Tuning a nanobody against an Agrobacterium DUF6916 protein

The starting design is a 116-residue nanobody modelled against a DUF6916 domain-containing protein from Agrobacterium.

Target: MDIQRLSAEVFLPHIGADFSLLGDGDTVLMVKLADCRKYPRGTMPGTARTAFRLLFETAANQMPPRNDGIFTIQHETIGTVGPVHIGRVISDRADTAVLEIIFN

Starting nanobody: EVQLVESGGGQVETGGSLRLSCQASGSLSSIEQVAWFRQRPGKEREFVATIDLIDGDITYGSSVKGRFTISRDNAKSTVYLQMNSLKPEDTAVYYCYAFYRLRPSWGQGTQVTVSS

Numbering runs sequentially along each chain, with no antibody scheme. CDR1 and CDR2 face the target strand running from Asp35 to Lys38, framework residues cover target Leu12, Pro13 and Ile15, and CDR3 reaches from target Ala34 to the loop around Asp92. All structures and outcomes here are computed, and none is measured. Each mutant is built on the best design so far, the incumbent, and mutations are always in the nanobody.

1. Tyr97 to Val and Phe99 to Asn, in CDR3. Tyr97 rests against target Ile15 and hydrogen-bonds to Asp35 and the Ala34 backbone, while Phe99 covers target Ala34, Asp35 and Leu55. The predicted interface is far worse than the incumbent's. No reliable docking emerges, plausibly because two large rings go at once.

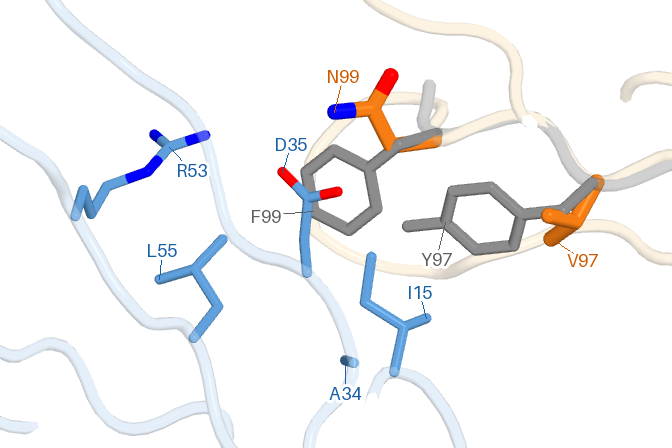
Tyr97 to Val and Phe99 to Asn, overlaid on the earlier pose near target Ile15, Asp35 and Leu55, with old side chains gray, new ones orange and target residues blue. Only one of the repeated predictions is pictured each time, with dashes for its possible hydrogen bonds; the text follows the consensus of the predictions, so the two can differ.

2. Tyr97 to Thr and Phe99 to Val replace the same rings over target Ile15, Ala34 and Leu55. The pair is predicted to be highly detrimental to binding. Placement is again uncertain, and these short, branched side chains probably cannot fill the vacated space.

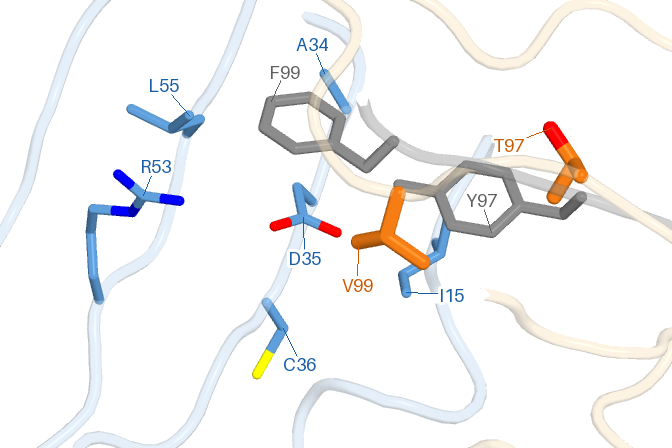
Tyr97 to Thr and Phe99 to Val, overlaid on the earlier pose near target Ile15, Ala34 and Leu55.

3. Gln33 to Arg, in CDR1. The glutamine hydrogen-bonds to target Asp35 and the Cys36 backbone. Predicted affinity improves, making this the incumbent. Arginine keeps the backbone bond and forms a salt bridge with Asp35, which likely outweighs nanobody Tyr97 losing its own bond to that aspartate.

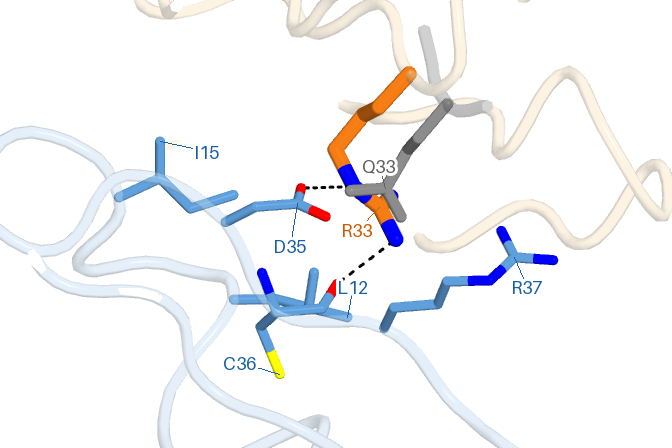
Gln33 to Arg beside target Asp35, Cys36 and Arg37.

4. Glu32 to Asn in CDR1 and Pro104 to Ala in CDR3. Glu32 pairs with target Arg53 but sits near the like-charged Asp35, and Pro104 now touches target Glu57. The complex is likely tighter, and both mutations are kept. Neither new residue makes a lasting contact. Relief of repulsion from Asp35 could help, though the two effects cannot be separated.

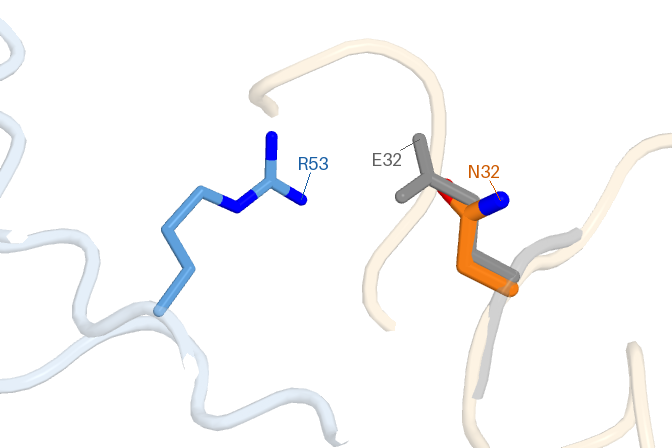
Glu32 to Asn beside target Arg53.

5. Arg103 to Asn, in CDR3. The arginine forms a salt bridge with target Asp92 and lies against Arg93 despite their shared charge. Modelled binding is severely impaired. Asparagine still touches Arg93, and nanobody Arg101 picks up Asp92, but that substitute bridge apparently cannot compensate.

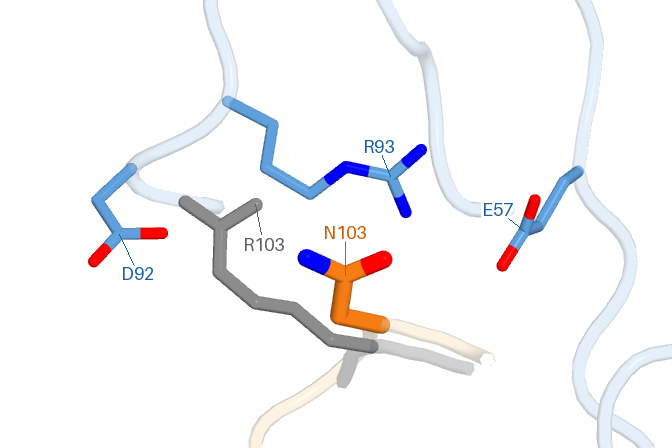
Arg103 to Asn near target Asp92 and Arg93.

6. Asp57 to Arg in CDR2, with Phe99 to Tyr. Asp57 lies against target Lys38 in a salt bridge, and Phe99 covers target Ala34, Asp35 and Leu55. In predicted binding, this is a big step backward, with no trustworthy pose. A positive charge facing Lys38 is one suspect, but the added hydroxyl could also contribute.

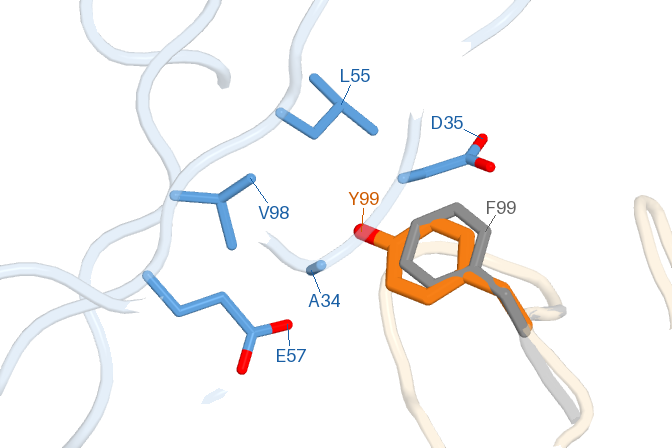
Phe99 to Tyr near target Ala34, Asp35 and Leu55.

7. Arg33 to Met and Tyr97 to Met. Arg33 holds target Asp35 and the Cys36 backbone, while Tyr97 contacts target Ile15 and the Ala34 backbone. The interface is expected to be much poorer than the incumbent's. The model finds no dependable arrangement, perhaps because methionine can reproduce neither residue's polar bonds.

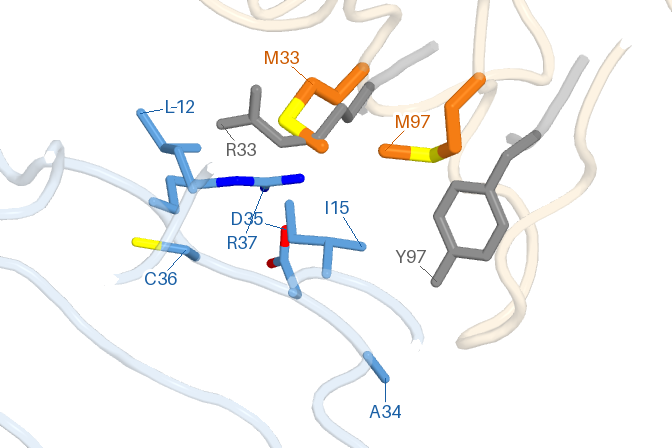
Arg33 to Met and Tyr97 to Met near target Ile15, Ala34, Asp35 and Cys36.

8. Phe99 to Trp and Arg101 to Ser, in CDR3. Phe99 sits on target Ala34, Asp35 and Leu55, whereas Arg101 has no stable partner. The pair is predicted to benefit binding and joins the incumbent. Tryptophan keeps those contacts and reaches target Glu57, nanobody Arg33 now touches target Ile15, and Ser101 stays unengaged. Broader ring coverage is a reasonable explanation, although neither mutation is tested alone.

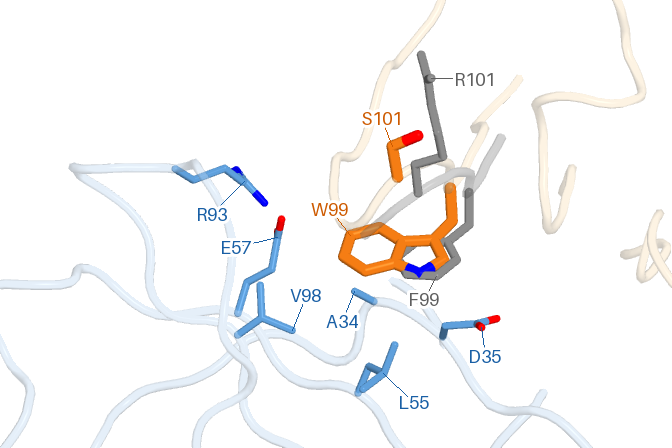
Phe99 to Trp and Arg101 to Ser near target Ala34, Leu55, Glu57 and Arg93.

9. Arg103 to Tyr replaces the residue that pairs with target Asp92 and leans on Arg93. Computed affinity falls sharply. Tyrosine keeps the Arg93 contact but has no charge to offer Asp92. Since a small amide and a large ring both fare badly, the salt bridge looks more important than bulk.

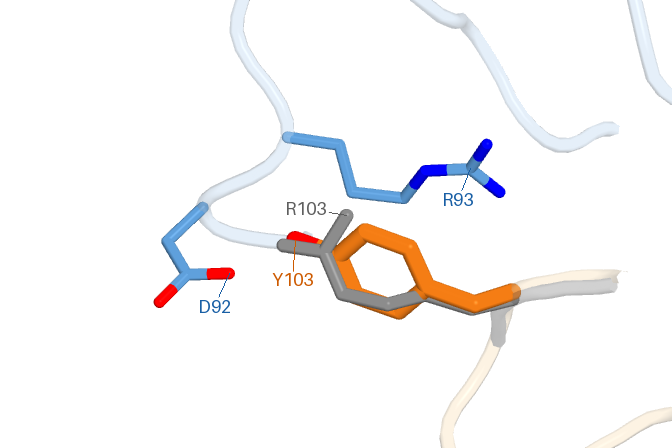
Arg103 to Tyr beside target Asp92 and Arg93.

10. Asp57 to Lys and Arg103 to Tyr change the partners of target Lys38 and Asp92, respectively. The complex is likely far looser than the incumbent's. Tyr103 alone still gave a defined pose and this mutant does not, suggesting that lysine facing Lys38 does further harm.

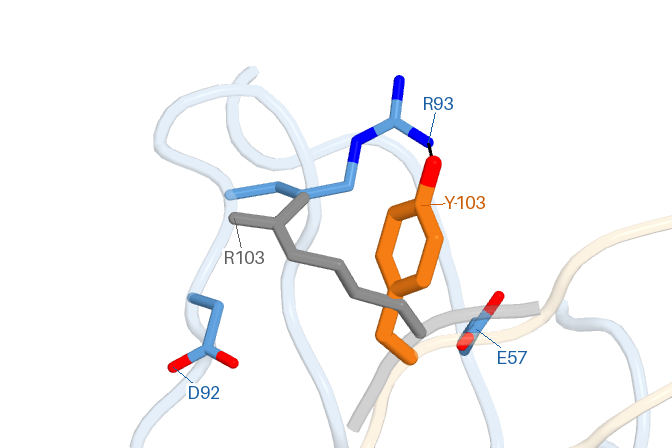
Arg103 to Tyr near target Glu57, Asp92 and Arg93.

11. Asp57 to Gly and Arg103 to Ser alter the same two salt bridges, to target Lys38 and Asp92. Predicted binding is badly weakened, and the docking is unresolved. Neither replacement introduces a repelling charge, so losing both attractions may be enough, though glycine could also loosen CDR2.

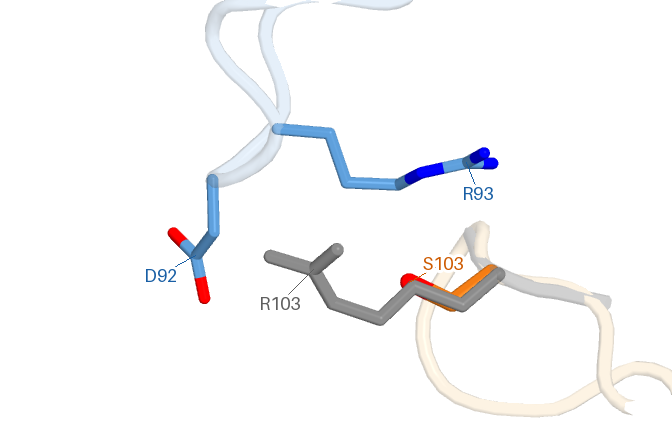
Arg103 to Ser beside target Asp92 and Arg93.

12. Asp57 to Leu and Ala104 to Pro. Asp57 pairs with target Lys38, and Ala104 only grazes target Glu57. For modelled binding, this is a major setback, with no convincing placement. Earlier designs docked with proline at 104, so suspicion falls mainly on leucine, which leaves Lys38 without its acidic partner.

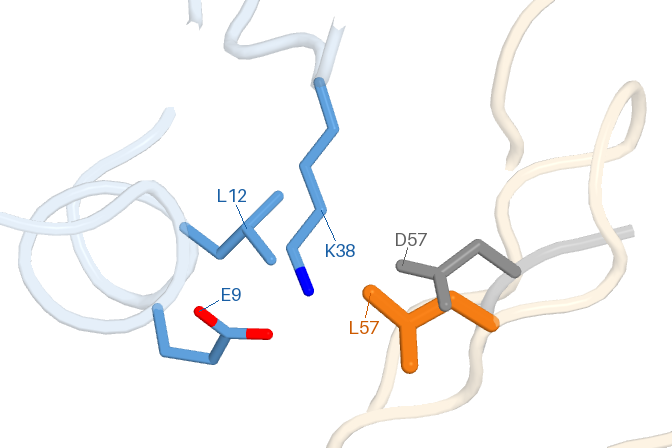
Asp57 to Leu near target Glu9, Leu12 and Lys38.

13. Tyr97 to Met, on its own. The tyrosine meets target Ile15 and hydrogen-bonds to the Ala34 backbone. The predicted interface is worse than the incumbent's. Methionine just brushes Ile15 and loses the hydrogen bond. Framework and CDR2 contacts also shift, and nanobody Asp55 loses a salt bridge to target Arg37, so the tyrosine may help seat the whole binder.

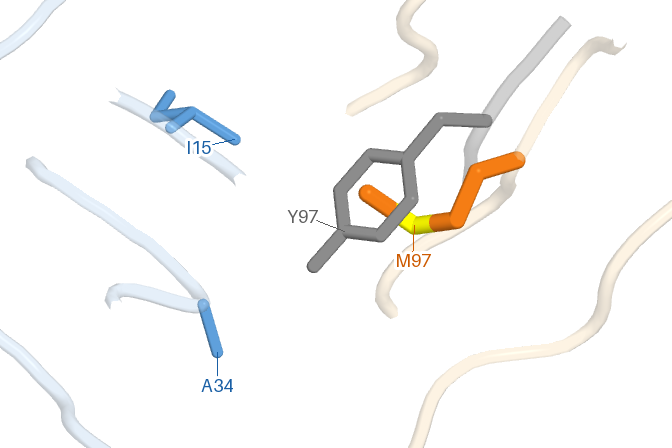
Tyr97 to Met beside target Ile15 and Ala34.

14. Arg33 to Ile and Asp57 to Ser. Arg33 engages target Ile15, Asp35 and Cys36, while Asp57 holds target Lys38. Together the mutations are predicted to be very damaging to binding. No credible pose remains, probably because two salt bridges to the same strand disappear.

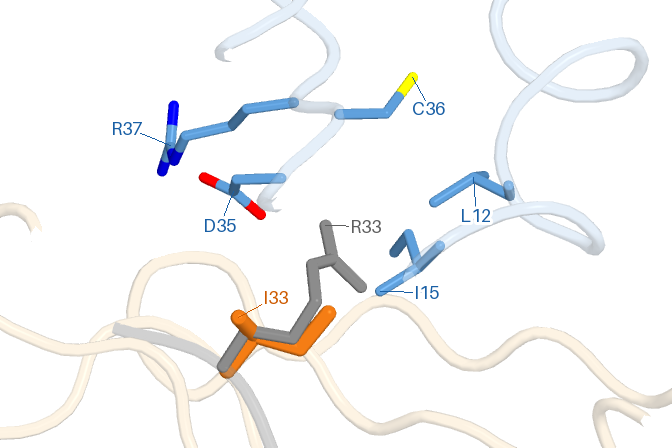
Arg33 to Ile, overlaid on the earlier pose near target Ile15, Asp35 and Cys36.

15. Arg33 to Lys, with Ile54 to Val in CDR2. Arg33 contacts target Ile15, Asp35 and Cys36, and Ile54 rests on target Arg37. Expected affinity is greatly reduced. Valine still touches Arg37, but lysine retains only the Cys36 backbone bond. Arginine's broad, branched tip may be needed to serve several partners at once, although valine could share the blame.

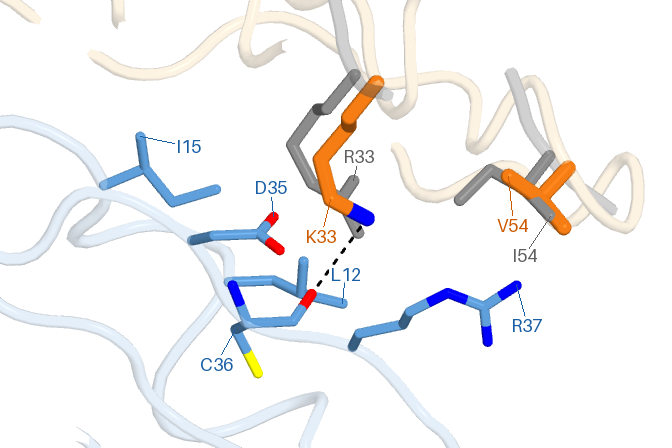
Arg33 to Lys and Ile54 to Val near target Asp35, Cys36 and Arg37.

16. Thr59 to Arg, in CDR2. The threonine sits against target Leu12. The complex is likely much looser. Arginine keeps Leu12 and adds a salt bridge to target Glu9, but it approaches the positive Lys38, and nanobody Asp57 no longer nestles against that lysine. The disturbance seems to cost more than the new bridge earns.

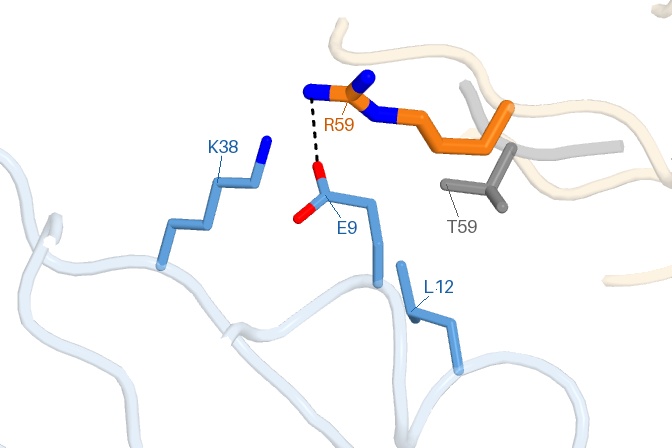
Thr59 to Arg among target Glu9, Leu12 and Lys38.

17. Trp99 to Ser replaces the ring spanning target Ala34, Asp35, Leu55 and Glu57. Computed binding is heavily impaired, and the nanobody has no well-defined position. Serine is presumably too small to cover this patch, echoing the paired mutants that carried Asn or Val here.

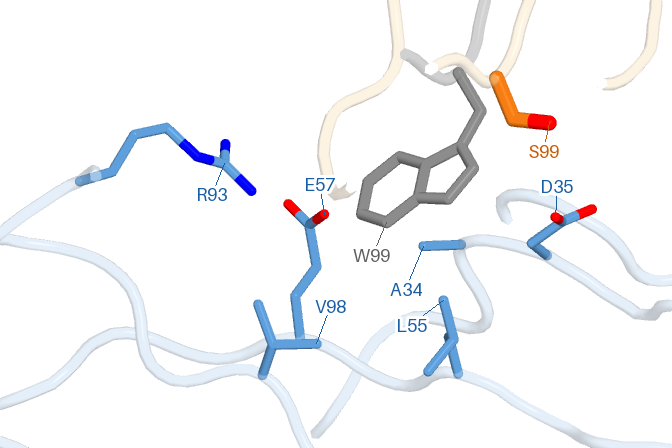
Trp99 to Ser near target Ala34, Asp35, Leu55 and Glu57.

The best design overall is mutant 8, which carries Glu32 to Asn, Gln33 to Arg, Phe99 to Trp, Arg101 to Ser and Pro104 to Ala. It docks with confidence and is predicted to bind far better than the start.

Final nanobody: EVQLVESGGGQVETGGSLRLSCQASGSLSSINRVAWFRQRPGKEREFVATIDLIDGDITYGSSVKGRFTISRDNAKSTVYLQMNSLKPEDTAVYYCYAWYSLRASWGQGTQVTVSS

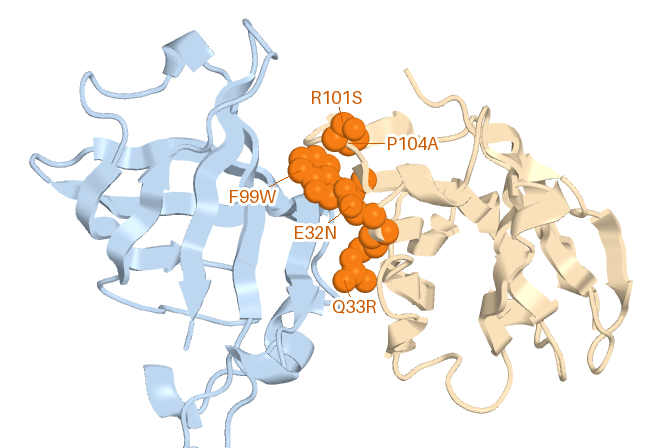
The final complex, with the target pale blue, the nanobody pale orange and side chains that differ from the start as orange spheres.

The predictions favor two aromatic anchors on the binder: Trp99 over target Ala34 and Leu55, and Tyr97 against target Ile15 and the Ala34 backbone. Around them, they favor matched charges, with Arg33 facing target Asp35, Arg103 facing target Asp92, and Asp52 and Asp55 facing target Arg37. Asp57 opposite target Lys38 also looks important, although it is only ever changed alongside another residue. Binder Phe37, Phe47 and Thr59 cover target Ile15, Pro13 and Leu12, while positions 32, 101 and 104 need no firm contact.

The predictions argue against shrinking either aromatic, removing those tested salt bridges, assuming lysine can stand in for Arg33, or putting positive charge near target Lys38, even to gain a salt bridge elsewhere.